# A nanobody against an anti-sigma factor antagonist

The target is an anti-sigma factor antagonist from an unclassified member of the Acidobacteriota, and its sequence may represent one domain of the protein. The site under study includes a loop from V52 to D56, the helical stretch from S57 to T68, and a second region of loops and helices between L82 and L99.

Target sequence: MSLDIKSREERGVTVVVPRGRLTLDYGSRLHDEVKRVVEGGARRVLIDLSAVDYVDSHGLGQMVACQTTLRRHEGQLRFAGLNEKVHRLMEMTSIPRILQFDSDLPTGLSKLAGTA

The binder is a nanobody with three binding loops, CDR1 to CDR3. Both chains are numbered sequentially, without an antibody numbering scheme.

Starting nanobody: QVQLVESGGGLVQAGGSLRLSCAVSGRTFDIFAAGWFRQAPGKEREFVATIVWFFGSTLYADSVKGRFTISRDTAKNMVFLQMNSLKIEDTALYYCAVLELMLNPSEGEVNGKDYWGQGTQVTVSS

Folding the sequences together gives this model.
């Protein structure tokens, strides 16, 4: 098993839990699950990344696409439990242009560190 | 190596349109995002637009929102900027850029690298 995604409801928040690797090889499975829960009415979504071992550039793009989906439906998306490798990806890149994306990856890391 | 070549710049009257192109060559399967930046004489380089490579999410500077459209063709490794309703203040040298991300799972490393083109001049006259 190299990518498995499950969702649950907790106090009005839909928690999406990918497990394994968010890479090109597994396509848009995370984004597809987010679209599915939003179609079902979810508007407060937490993506729990604590069981994700690796994220490549496609996986990062998928996370941005998830944020776009929630914003189009006037919902909220947060990321929690980023592993050290994902955090380093964001810190090691000089992406002032990507940081101007309305992506929650940098914001999500900041909020997690701040216990928001 | 990743190489970028911009084209499509030129002289245009205010209110006119131009389409910039950027050819991306070399090994490119780790591209996270592509973008356009511009620099007017005596000013710092400023962000214009960016697009996430595989999923197509876009972001624009407020000064160009509604007038400029970034796009890409992942099959041809091309990045484009459609520039409509051009203003004199859009005059600048326009740069294409890509961000490549490289993962090394055996070392637990994540590396990012920016690649920049040489620029194409856009001059807007009244």

Every structure here is computed, and every binding outcome is judged from those models rather than measured. Each variant is compared with its parent, the best design up to that point. The starting nanobody has no reliably modelled position on the target.

## The three binding loops

For the E107A variant, predicted affinity declines. The substitution removes a negative charge from CDR3, but neither parent nor variant is placed securely enough for contacts to explain the loss.

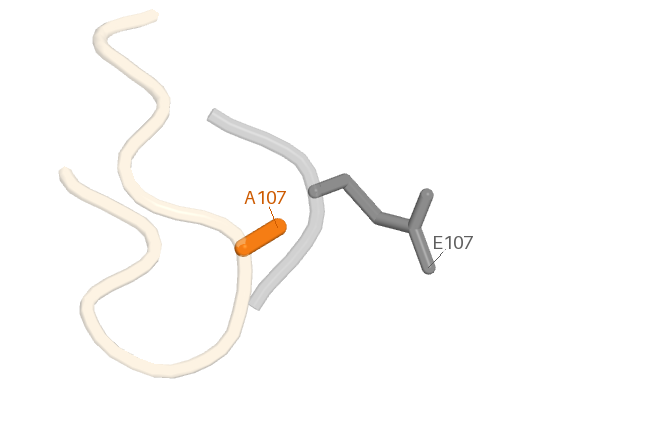
The binder's E107A site, with no target residue near enough to draw; close-ups show old side chains in gray, new ones in orange and target residues in blue. These views use one predicted model apiece and draw its polar contacts as dashes; a bond that most other predictions lack is treated as absent in the text.

F32N/V52T/F55V brings a predicted loss of affinity. It strips aromatic rings from CDR1 and CDR2 and adds polar groups at binder positions 32 and 52. The binding geometry remains uncertain, and no one substitution can be blamed.

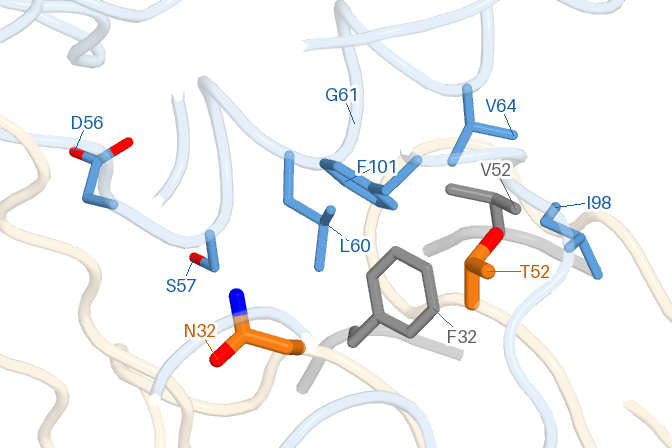
Binder substitutions F32N and V52T, with target residues including S57, L60, V64 and I98.

F32M leaves the modelled hold on the target looser. Methionine keeps this CDR1 position hydrophobic but replaces a flat ring with a flexible chain. Shape may therefore matter here, although there are no dependable contacts to confirm it.

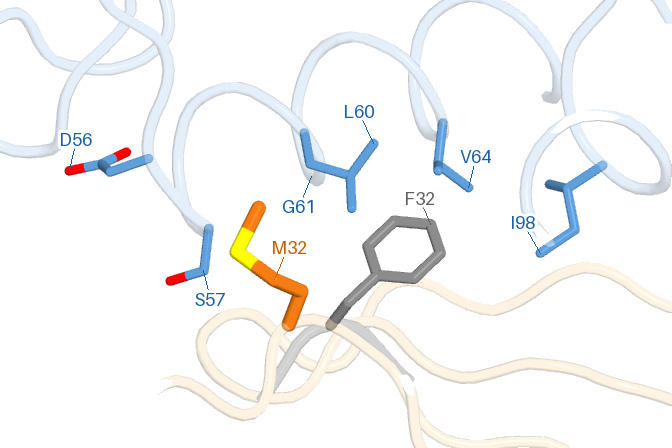
F32M in the binder, shown with the target's S57, L60, G61, V64 and I98.

Given F55I/T58E/G108R, the variant is expected to fall short of the parent. CDR2 trades a ring for a branched chain and acquires a negative charge, while CDR3 acquires a positive one. None of the new residues has an identifiable partner.

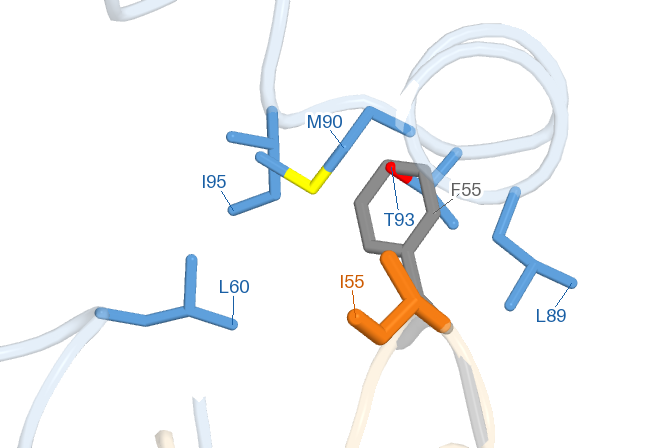
F55I with the target's L60, L89, M90, T93 and I95, the parent overlaid on the variant's pose.

With F55Y in place, the target is predicted to be engaged less well. The only addition is a hydroxyl on the CDR2 ring. Such a group is costly to bury without a hydrogen-bond partner, but the model is too uncertain to show whether that happens.

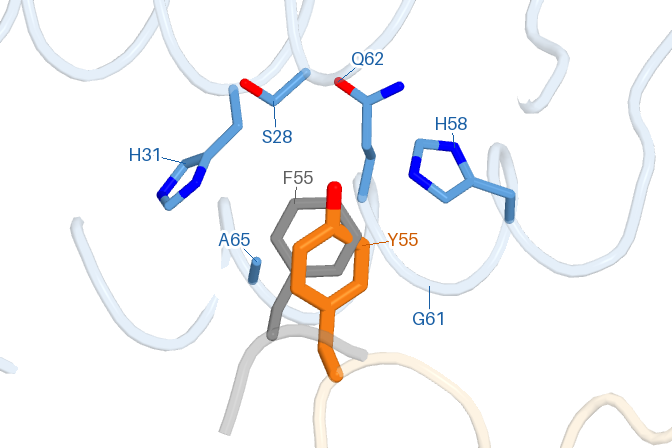
The binder's F55Y beside target residues including H58, G61, Q62 and A65.

As a result of D30G, computed affinity decreases. Glycine removes a charge from CDR1 and allows its backbone more freedom. Without a settled complex, the cause remains open.

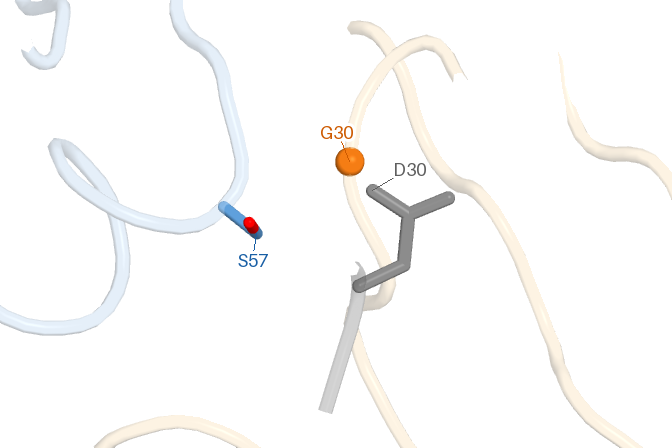
D30G in the binder, drawn with the target's S57.

For F32K/L101S/G108T, predicted binding weakens. Hydrophobic side chains in CDR1 and CDR3 become charged or polar, and a glycine gains a side chain. Again the models supply no trustworthy contacts.

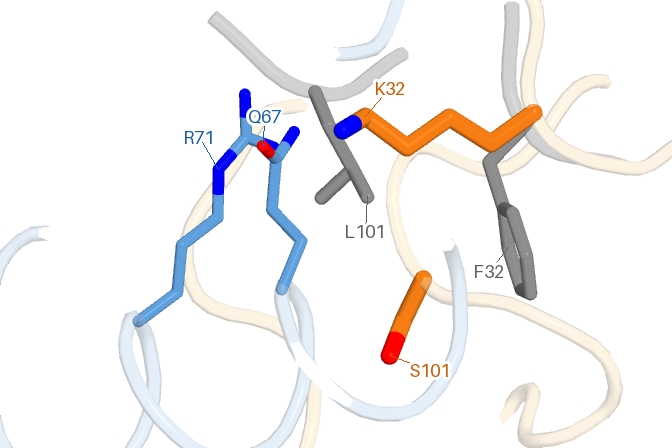
F32K and L101S with the target's Q67 and R71, the parent overlaid on the variant's pose.

The prediction for T50A/F54L/G112A is a loss of affinity. CDR2 gives up a hydroxyl and a ring, and CDR3 gains a methyl group. The binder's placement stays unresolved, leaving the decline unexplained.

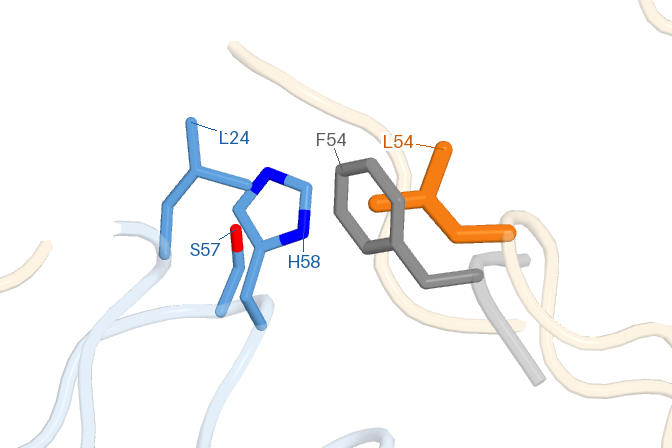
The binder's F54L with the target's L24, S57 and H58.

F55R/L99V/D114L loosens the predicted grip on the target. It makes CDR2 more positive, and in CDR3 it shortens a leucine and removes an acid. No defined interface emerges to distinguish these effects.

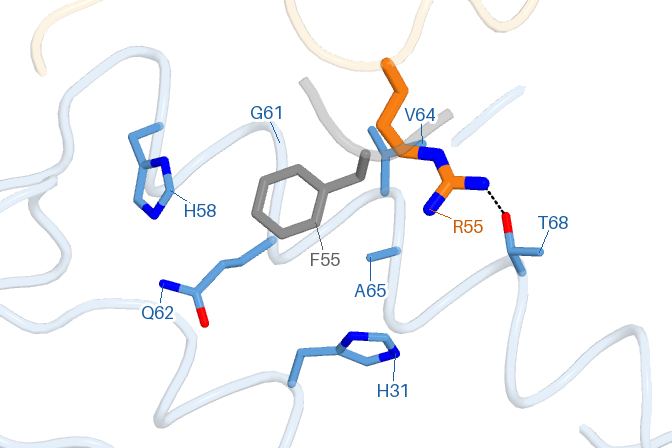
F55R in the binder, with target residues including H58, Q62, V64 and T68.

The F55N variant is expected to bind less well than the parent. A small polar amide replaces the CDR2 ring, again without reliable contacts. Together with F55Y, this suggests that added polarity at position 55 does not help the starting nanobody, which remains the parent.

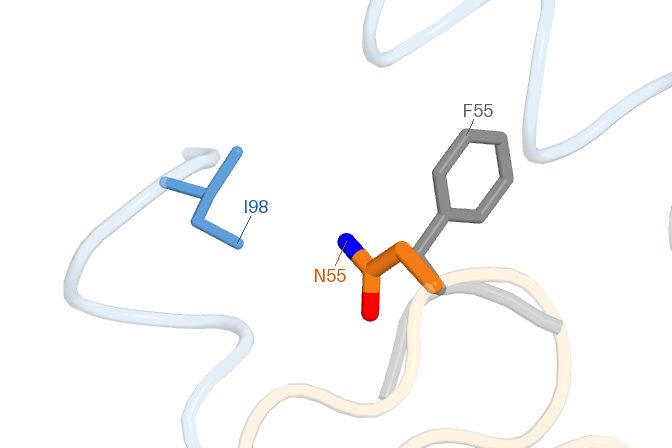
F55N with the target's I98, the parent overlaid on the variant's pose.

With F32L/I51V/V110F, modelled engagement is poorer. These exchanges, one in each loop, all preserve hydrophobic character while altering size and shape. They yield no convincing arrangement on the target from which to read a cause.

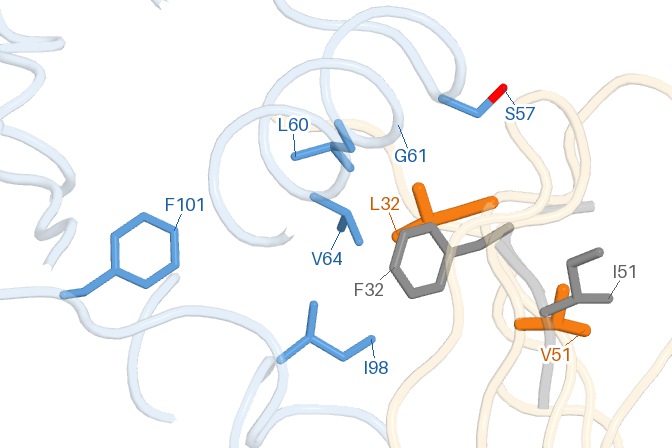
Binder substitutions F32L and I51V, with target residues including L60, V64, I98 and F101.

## CDR3 and the neighbouring loops

As a result of P105I, predicted affinity increases greatly. The proline-bearing parent has no defined binding geometry, whereas the variant settles onto the site. Its I105, in CDR3, lies against the target's V52, D53, L82 and V86 and makes a backbone-to-backbone hydrogen bond with the target's D53.

Two properties plausibly contribute. Isoleucine offers a branched hydrocarbon suited to a cluster of valine and leucine side chains. It also has the backbone NH that proline lacks and is free of proline's ring constraint, which may let CDR3 pair with the target's loop. The gain belongs to this single substitution, and the variant becomes the parent.

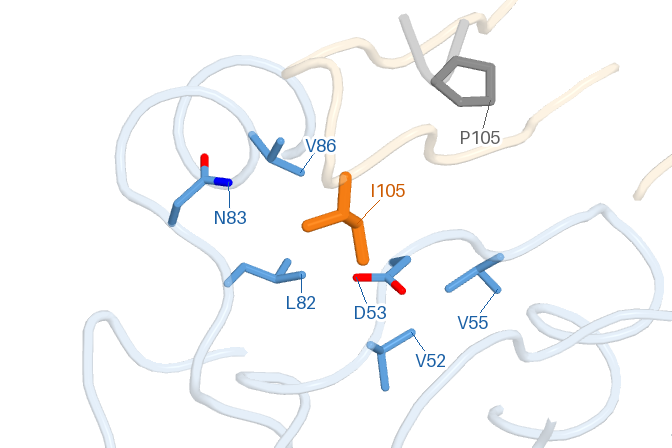
P105I with the target's V52, D53, V55, L82, N83 and V86, the parent overlaid on the variant's pose.

For F32L/L101F/G108L, predicted affinity declines steeply. In the parent, the binder's F32 rests against the target's S57, L60, G61, V64 and I95. The binder's L101 shares L60 and I95 with it, while G108 only grazes the target's K85, V86 and L89. The variant loses this defined arrangement altogether. Reshaping both residues on a shared hydrophobic patch may spoil their fit, though the added bulk at position 108 could also be responsible.

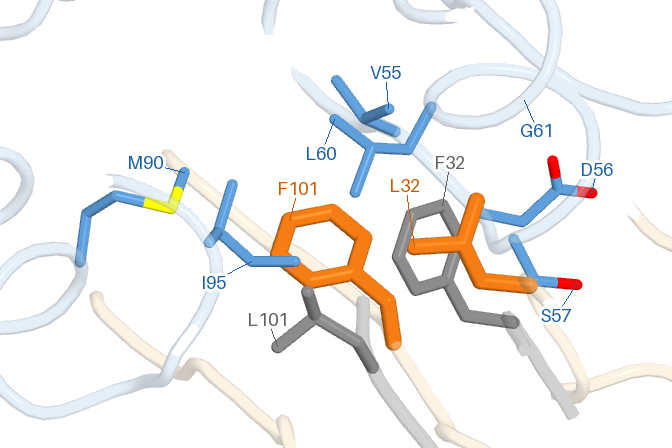
Binder substitutions L101F and F32L, with target residues including S57, L60, M90 and I95.

F54L/L103W/I105V gives a large predicted loss of affinity. The parent's F54 contacts the target's H58. Its L103 lies against the target's V55 and L60 and forms a backbone-to-backbone hydrogen bond with that valine, close to where I105 pairs with the target's D53. After the substitutions, the binder can no longer be placed reliably. Tryptophan may crowd the paired backbones, valine may underfill the space that isoleucine occupies, and leucine lacks the ring that meets the histidine. These possibilities cannot be separated.

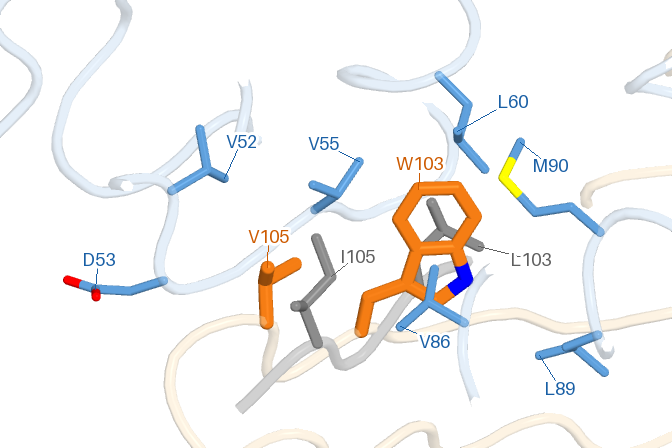
L103W and I105V in the binder, with target residues including D53, V55, L60 and V86.

F32M/L103Y/G108M leaves the modelled hold far looser. The parent's F32 contacts around the target's L60 and V64, its L103 pairing with the target's V55, and the light touch of G108 all give way to an uncertain complex. This is another loss involving an aromatic residue at 103, and another involving a larger residue at 108. Crowding is plausible at either position, but F32M is also unfavorable alone in the starting nanobody. The P105I design remains the parent.

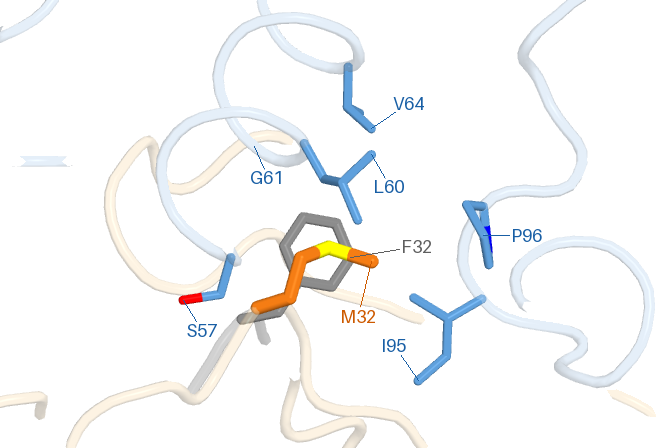
The binder's F32M with the target's S57, L60, G61, V64, I95 and P96.

## The flanks of the interface

Given A33L/M102V/G112L, the variant is expected to surpass the parent. Neither A33 in CDR1 nor G112 in CDR3 has a steady target contact beforehand. Now L33 brushes the target's I98, and L112 reaches its T93. In CDR3, V102 keeps the contact that methionine makes with the target's Y54 and adds one with D56.

Other binder residues adjust as well. D30 and L101 gain backbone hydrogen bonds to the target's S57, I31 loses its own, and V110 comes to rest on the target's M90. The leucines probably extend the buried surface, and the compact valine may steady CDR3, but none is tested alone. All three substitutions are carried forward.

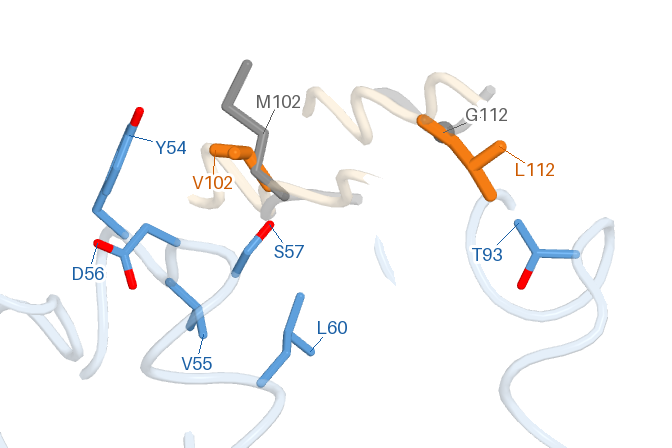
Binder substitutions M102V and G112L, with target residues including Y54, D56, S57 and T93.

With F55V/E100T/E107A in place, the target is predicted to be engaged better than by the parent. The binder's F55 spans the target's H58, G61, Q62 and A65, while the smaller valine sits against G61 and V64. In CDR3, E100 and E107 make only marginal contact with the target's S57 and K85, respectively, and their replacements make none that persists.

CDR1 changes too: F29 and I31 gain backbone hydrogen bonds to the target's S57, and L33 settles more fully against its I98. Meanwhile the binder's F32 loses contact with the target's S57 and G61, and the binder's V52 also leaves G61. A smaller residue at 55 may let the loops reseat along the helix, though removing the acids could contribute. E107A alone, and F55V in another combination, lower predicted affinity in the starting nanobody, so their effects may depend on context. This variant becomes the parent.

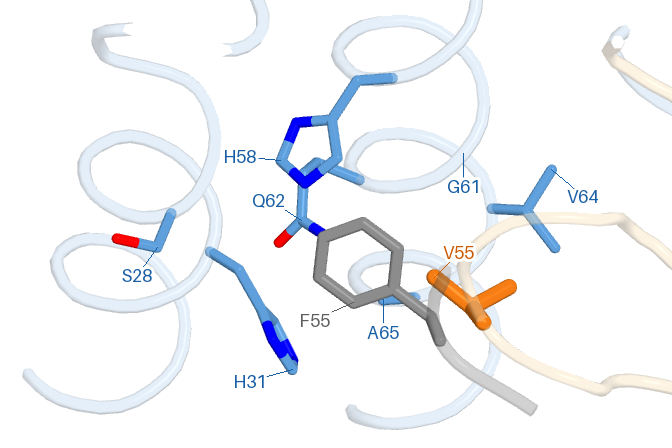
The binder's F55V with target residues including H58, G61, Q62, V64 and A65.

As a result of V55D/V102G/S106R, computed affinity decreases sharply. In the parent, V55 meets the target's G61 and V64, V102 meets its Y54 and D56, and S106 lies against its D53, backbone bonded to backbone. The variant has no dependable binding geometry. Aspartate would bring charge to a nonpolar patch, and glycine would remove packing and loosen CDR3. Arginine might seem a natural partner for the target's D53, but any attraction is insufficient to rescue this combination, which is set aside.

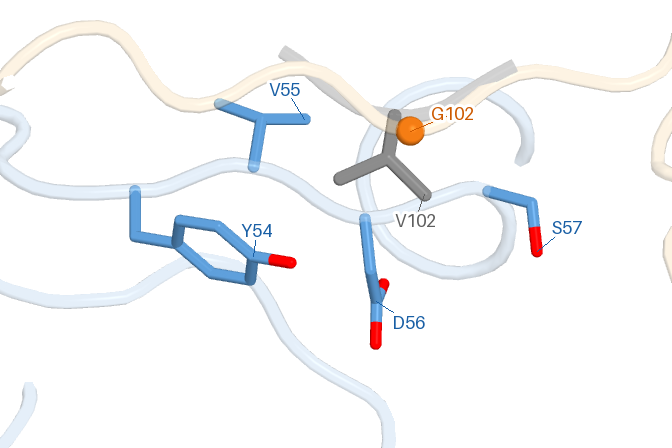
V102G in the binder, with the target's Y54, V55, D56 and S57.

## The interface as a whole

The best design combines A33L/F55V/E100T/M102V/P105I/E107A/G112L. Its complex is modelled with confidence, and its predicted binding is far stronger than that of the starting nanobody.

Final nanobody: QVQLVESGGGLVQAGGSLRLSCAVSGRTFDIFLAGWFRQAPGKEREFVATIVWFVGSTLYADSVKGRFTISRDTAKNMVFLQMNSLKIEDTALYYCAVLTLVLNISAGEVNLKDYWGQGTQVTVSS

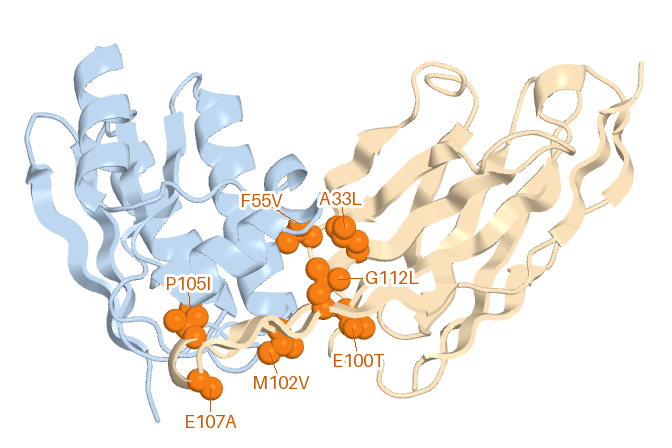
The final complex, with the target in pale blue, the binder in pale orange and side chains that differ from the start as orange spheres.

The predictions favor a CDR3 that pairs its backbone with the target's loop, through L103 to the target's V55 and through I105 and S106 to its D53. Isoleucine at 105, reaching the target's V52, L82 and V86, has the clearest individual support. Around it, the models favor aliphatic side chains: L99, L101 and L112 at the target's I95, V102 at its Y54, and V110 at its V86, L89 and M90.

In CDR1, the favored arrangement has backbone hydrogen bonds from residues 29 to 31 to the target's S57, phenylalanine at 32 against its L60, V64 and I95, and leucine at 33 beside its I98. CDR2 supplies the F54 ring at the target's H58 and small hydrophobic residues at 52 and 55 against its V64.

The predictions argue against proline at 105 and against replacing F32. Less firmly, because the evidence comes from combined substitutions, they disfavor aromatic bulk at 103, larger residues at 108, charge at 55, glycine at 102 and arginine at 106.